# Swaps in a minibinder for a LytTR family protein

The target is a LytTR family DNA-binding domain-containing protein from Flavobacterium, possibly just one domain of it.

Target sequence: MQINKNRKSFILCVKSYGDHRYIDSNEICYFQADNNSTDIHLKNGEMITAFKTLKHFETVLSNPFIRIHNSYIVNRNYISRIHTGNSLCYIKKTTIKLPFSKSYKANVDFIISEFANENYIET

Starting binder, the first template: NEEERMLRRIREALERFRERMREFRRERRGEEGEEAERAERRFLIMAIAEVFREVPEEYERLAARMLSRAVAEEVPDVEVKFIEQ

This is the structural model for those sequences.
Amino acid sequence: MQINKNRKSFILCVKSYGDHRYIDSNEICYFQADNNSTDIHLKNGEMITAFKTLKHFETVLSNPFIRIHNSYIVNRNYISRIHTGNSLCYIKKTTIKLPFSKSYKANVDFIISEFANENYIET
Amino acid sequence: NEEERMLRRIREALERFRERMREFRRERRGEEGEEAERAERRFLIMAIAEVFREVPEEYERLAARMLSRAVAEEVPDVEVKFIEQ
């Protein structure tokens, strides 16, 4: 049996437009702020809106989720490369590029250090 | 009173939840690996959804707190994070 003990998957139960949504954390690429709500972006392209702020999610989410911008929390497992010169974080198997900001430098540096053997770092 | 009646309804829904999880784990005794873990998570999601179908909307926050404890007791290897309004 092969168990990856370092993966802390969880089930996220959110209410979206009156429906409860149950999301395996392994399916989430990133969270995006949208006014007073948060859009949850899944690997299959689906988007689920939760009526809580990104700050609220920051307080309840754990590894592998990390905040990189006032508007974004990213799943480290879905980062394909980090371009430091343009301050962009690229999402695996998509054309999506998320900005990261100076305010979250410590978090981005952490991602880079943990991503050492597979990171793209461009200046 | 109304709150006490609702607490009783939630407890009854949670008891059905616990029984469903115990039966599932009994029937799946010895199963391991990624497929077994995915099946358990899917079944857990279905069992959780059933609890919320039995609870009025205004009591969902209370039910979520009580259900969180039940999940931790019955399925300690799976974490569920409830994001409430």

All structures and changes in binding described here are computed, and none is measured.

## Trial 1: R41S

What happens when R41, in the binder's second helix, becomes serine?

Prediction: The design ranks about level with the template, which stays. Arginine rests against target I11 and forms a salt bridge with target D24. Serine gives up both and hydrogen-bonds to target R7, which also pairs with binder E40. These new contacts may offset the loss.

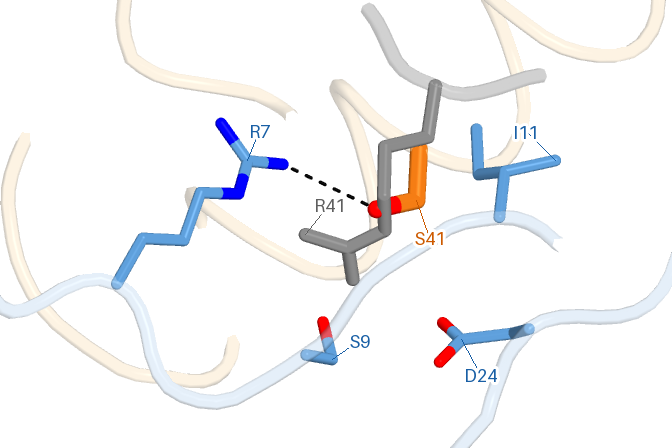
R41S near target R7, S9, I11 and D24, with the old side chain gray, the new one orange and target residues blue. Only one of the repeated predictions is pictured each time, with dashes for its possible hydrogen bonds; the text follows the consensus of the predictions, so the two can differ.

## Trial 2: V80Y and I83R

How does the binder's strand respond to V80Y with I83R?

Prediction: Computed binding is far weaker, and no reliable pose emerges. In the template, V80 touches target I11, while I83 nestles among target L12, V14, K52, F57 and V60. A charged arginine probably suits that largely hydrophobic site poorly, though the bulky tyrosine could also be responsible.

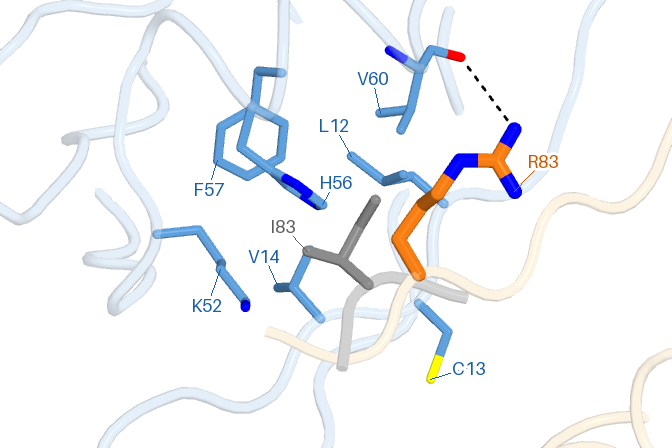
I83R with target L12, V14, K52, F57 and V60.

## Trial 3: E32D and L44W

What follows from E32D in a binder loop and L44W in the second helix?

Prediction: The pair ranks much lower, and its placement on the target is uncertain. E32 has no lasting target contact, whereas L44 lies against target I11. Crowding by tryptophan is the likelier cause, although neither swap is tried alone.

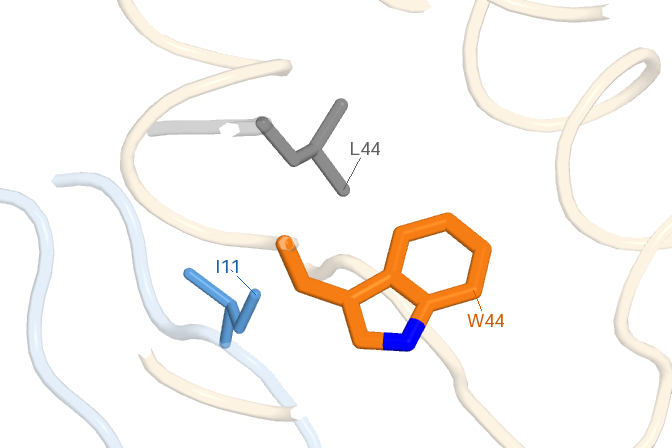
L44W beside target I11.

## Trial 4: R41Y and K81Y

What do tyrosines do at binder positions 41 and 81?

Prediction: The design ranks lower. Y41 replaces the salt bridge to target D24 with packing and a hydrogen bond to target S9. Y81, in the strand, keeps the backbone bonds to target I11 and C13 but leaves F10 for M1, L12, V60 and H56. The pose shifts, so fitting these rings may cost more than their contacts return.

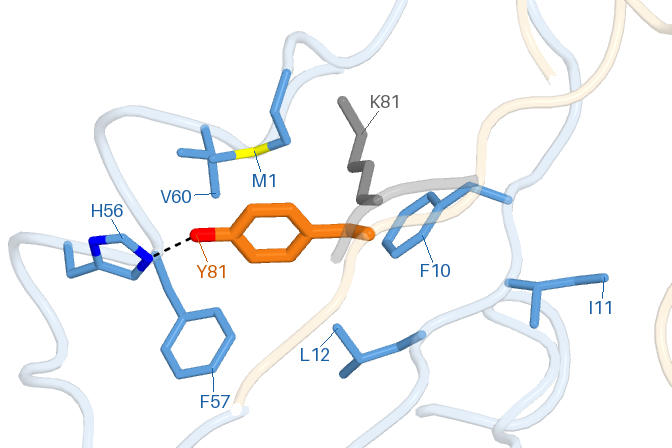
K81Y among target M1, F10, L12, H56 and V60.

## Trial 5: Q85T

How does threonine fare as the binder's last residue?

Prediction: Modelled binding is weaker. Glutamine only brushes target K15, F51 and K52, and threonine settles against K15. These contacts do not explain the decline.

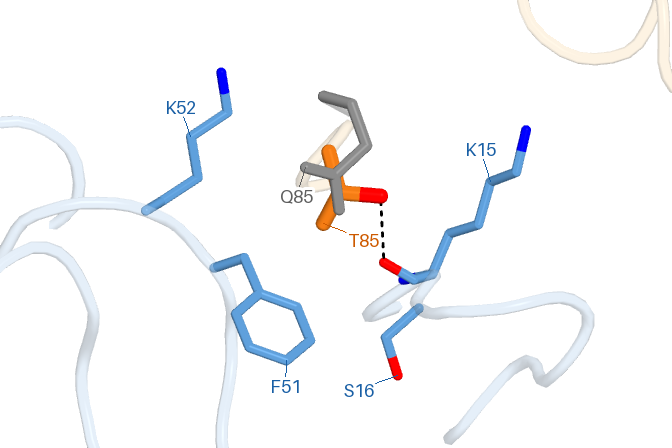
Q85T near target K15, S16, F51 and K52.

## Trial 6: I45L and E79D

What comes of I45L in the binder's second helix with E79D in its strand?

Prediction: The ranking falls sharply, with no dependable pose. In the template, I45 spans target I11 and Y22, while E79 leans on target F10 and bonds to the I11 backbone. Leucine branches differently from isoleucine, and aspartate is shorter than glutamate and less suited to strands. Either could upset the fit.

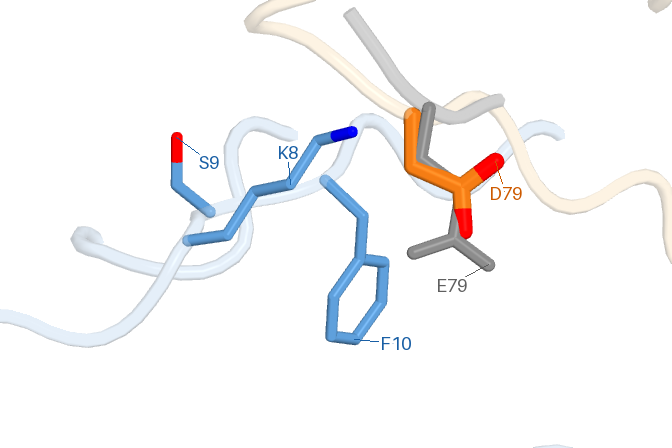
E79D near target K8, S9 and F10.

## Trial 7: I83M

What changes when binder I83 alone becomes methionine?

Prediction: Predicted binding is weaker. Methionine keeps the backbone bond to target C13 and the contacts with L12 and F57, and reaches H56, but loses V14, K52 and V60. Both residues are hydrophobic, which suggests that isoleucine's compact, branched shape matters here.

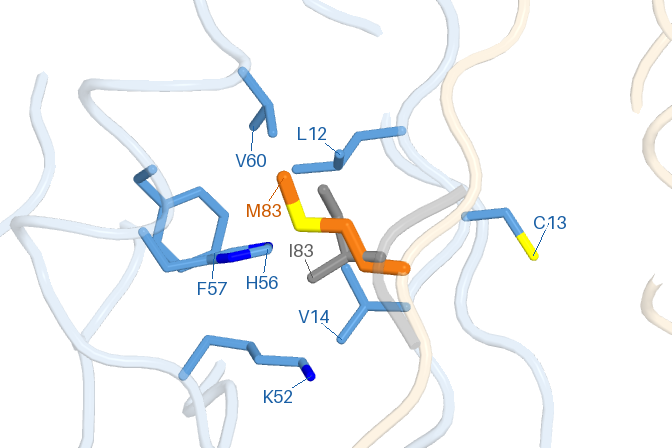
I83M among target L12, V14, K52, H56, F57 and V60.

## Trial 8: E60D and E79Q

What is the effect of E60D in the binder's third helix together with E79Q?

Prediction: This design ranks below the template. D60 retains the salt bridge to target K15 and hydrogen-bonds to target H20, which glutamate merely touches. Q79 adds backbone bonding to target S9 but leaves F10. The lost packing may matter, though the two swaps cannot be separated.

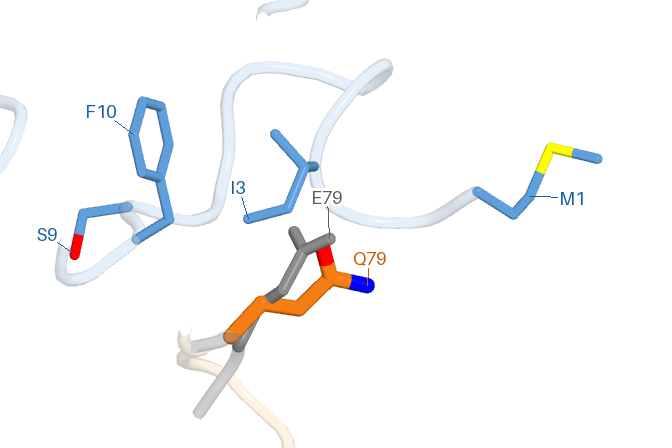
E79Q near target M1, I3, S9 and F10.

## Trial 9: F52L and K81L

How do leucines perform at binder position 52, in the second helix, and at 81?

Prediction: Expected binding is essentially unchanged, and the template stays. Residue 52 moves from target H20 to Y22. L81 keeps the strand pairing and the contact with target F10, adding L12 but losing lysine's hydrogen bond to the V60 backbone. Gains and losses may cancel.

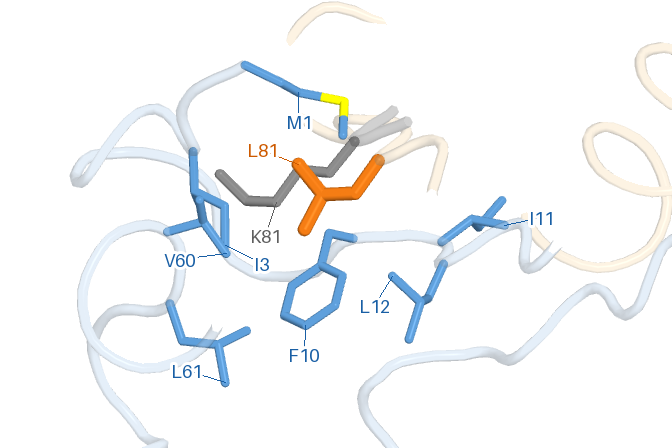
K81L with target F10, I11, L12 and V60.

## Trial 10: Q85N

What does asparagine do at the binder's tip?

Prediction: The design ranks higher and becomes the template. Where glutamine only grazes the target, N85 pairs with the K15 backbone, hydrogen-bonds to S16 and the backbones of T49 and F51, and fits against S16, A50 and F51. Binder I83 also gains backbone bonding to target K15, although binder V80 loses I11 and binder E84 loses K52. The shorter amide seems to reach polar partners that neither glutamine nor threonine engages well.

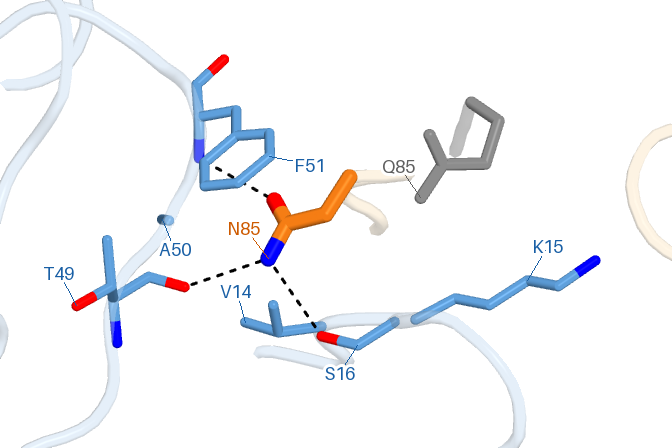
Q85N with target K15, S16, T49, A50 and F51, the old binder laid onto the new pose.

## Trial 11: I45Y

With N85 carried forward, what happens when binder I45 becomes tyrosine?

Prediction: Modelled binding is much weaker, and the binder finds no convincing position. Isoleucine sits against both target I11 and Y22, in a space that may be too tight for a ring.

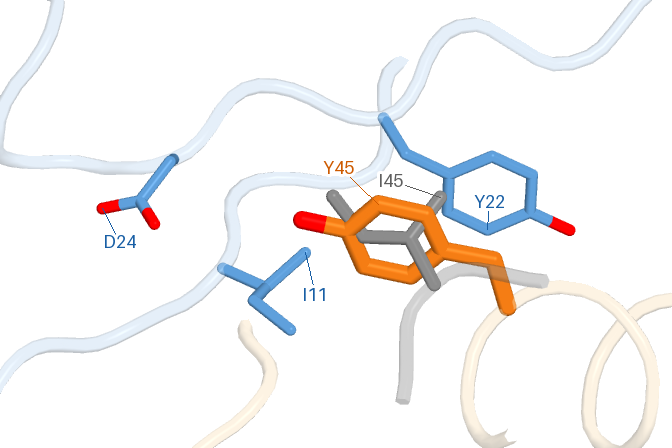
I45Y near target I11, Y22 and D24.

## Trial 12: I45W

And what about tryptophan at the same binder position?

Prediction: It ranks far below the template. W45 still meets target Y22 but loses I11. Together with the tyrosine and leucine trials, this suggests a need for isoleucine's particular shape, though leucine is tried only alongside another swap.

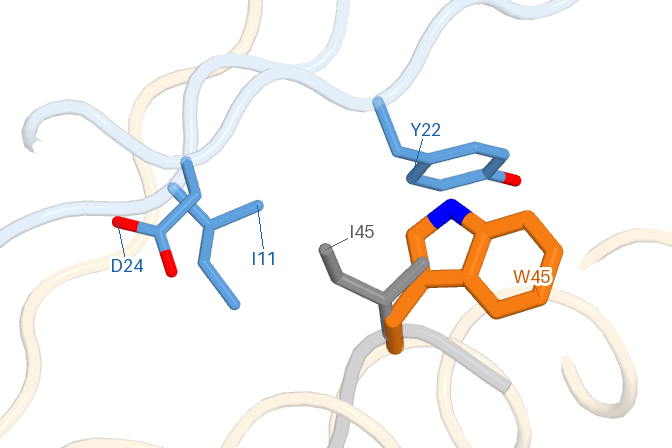
I45W near target I11, Y22 and D24.

## Trial 13: I48Y and P76E

What results from I48Y in the binder's second helix and P76E in the loop before its strand?

Prediction: Computed binding is far weaker, with no trustworthy pose. In the template, I48 presses against target Y22, and P76 only skims target K8. Tyrosine may crowd the helix face, or losing proline may loosen the approach to the strand.

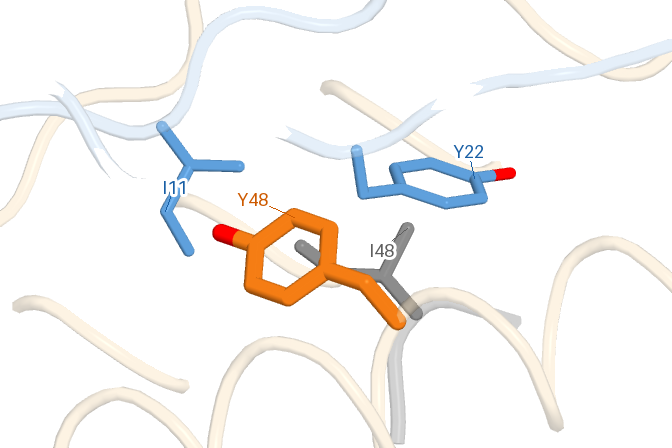
I48Y beside target I11 and Y22.

## Trial 14: E54G and K81I

How does the binder respond to E54G in its second helix with K81I?

Prediction: The rank hardly moves, and neither swap is kept. Position 54 has no steady contact with the target before or after. I81 preserves the backbone bonds and the contact with target F10, and adds L12. Any benefit might be masked by glycine's tendency to destabilize helices.

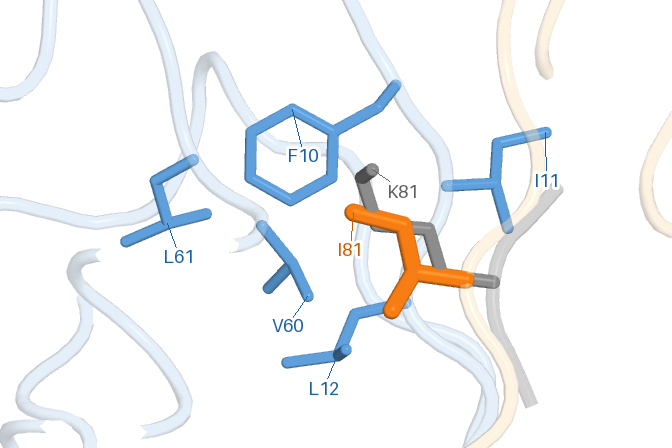
K81I with target F10, I11, L12 and V60.

## Trial 15: F52M and K81I

What happens when K81I is paired with F52M?

Prediction: Predicted binding is stronger, and both swaps enter the template. Binder residue 52 makes only glancing contact with target Y22, before and after. I81 again adds target L12, while binder D77 gains backbone bonding to target S9 and binder V78 meets F10. Isoleucine plausibly suits this hydrophobic stretch of strand, but the previous trial shows no gain with it, so the credit belongs to the pair.

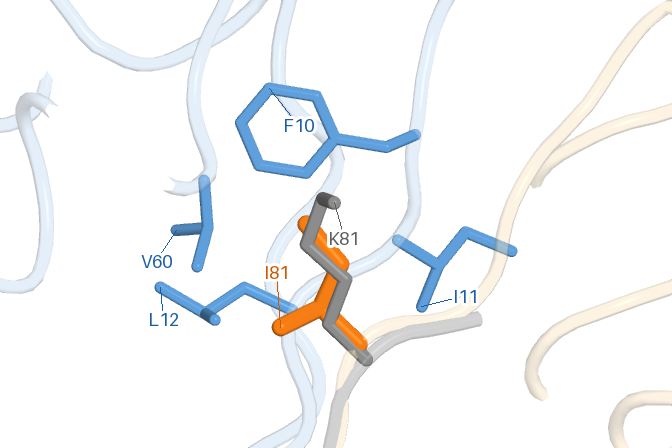
K81I beside target F10, I11, L12 and V60.

## Trial 16: D77G and E84F

What do D77G, just before the binder's strand, and E84F, at its end, bring?

Prediction: The design ranks much the same, so the template stands. G77 keeps the backbone bond to target S9, which needs no side chain. F84 lies against target K15, which glutamate only grazes, but binder V78 loses F10 and binder I83 loses L12. The exchange appears roughly even.

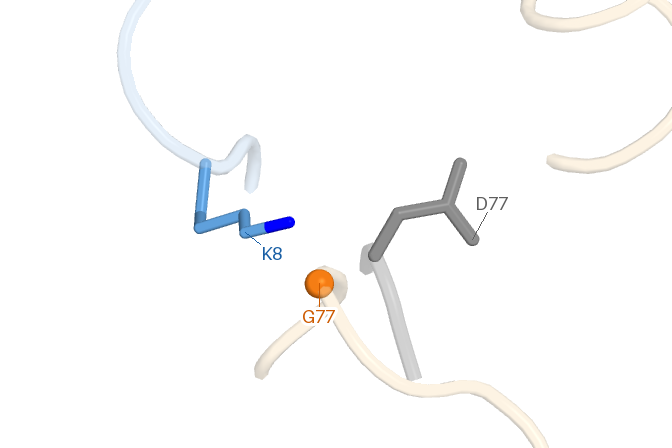
D77G near target K8.

## The final design

The best design comes from trial 15 and carries F52M, K81I and Q85N. It ranks far higher than the start, and its interface is predicted with confidence.

Final sequence: NEEERMLRRIREALERFRERMREFRRERRGEEGEEAERAERRFLIMAIAEVMREVPEEYERLAARMLSRAVAEEVPDVEVIFIEN

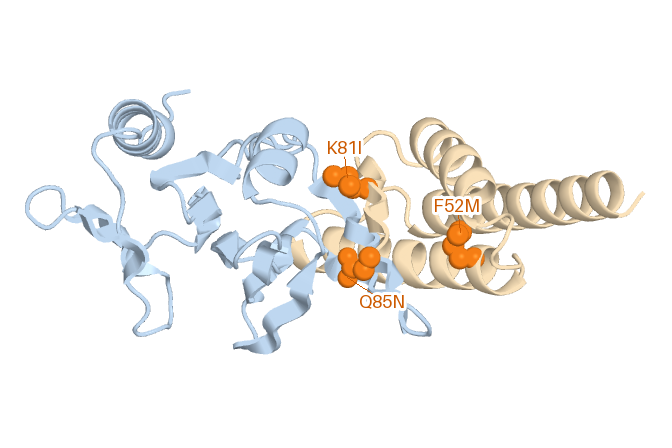
The whole final complex, with the target pale blue, the binder pale orange and side chains that differ from the start as orange spheres.

## What does this target want from a binder?

The predictions favor a binder strand whose backbone pairs with target S9, I11, C13 and K15. Along it, they favor branched hydrophobic side chains: I83 against target L12, V14 and F57, and, less certainly, I81 against F10 and L12, a swap that gains only in company with M52. At the tip, they favor the short amide of N85 for bonding to target S16 and the T49 and F51 backbones.

On the binder's second helix, the favored face is aliphatic, with L44, I45, I48 and A49 covering target I11 and Y22. Binder E60 and R41 supply salt bridges to target K15 and D24, though R41 appears replaceable by serine.

The clearest things to avoid in the binder, by these predictions, are large rings at 45, methionine at 83 and threonine at 85. Rings at 41, 44, 48, 80 or 81, arginine at 83 and changes to I45 or E79 as mild as leucine or aspartate are also suspect, but that evidence comes only from paired swaps.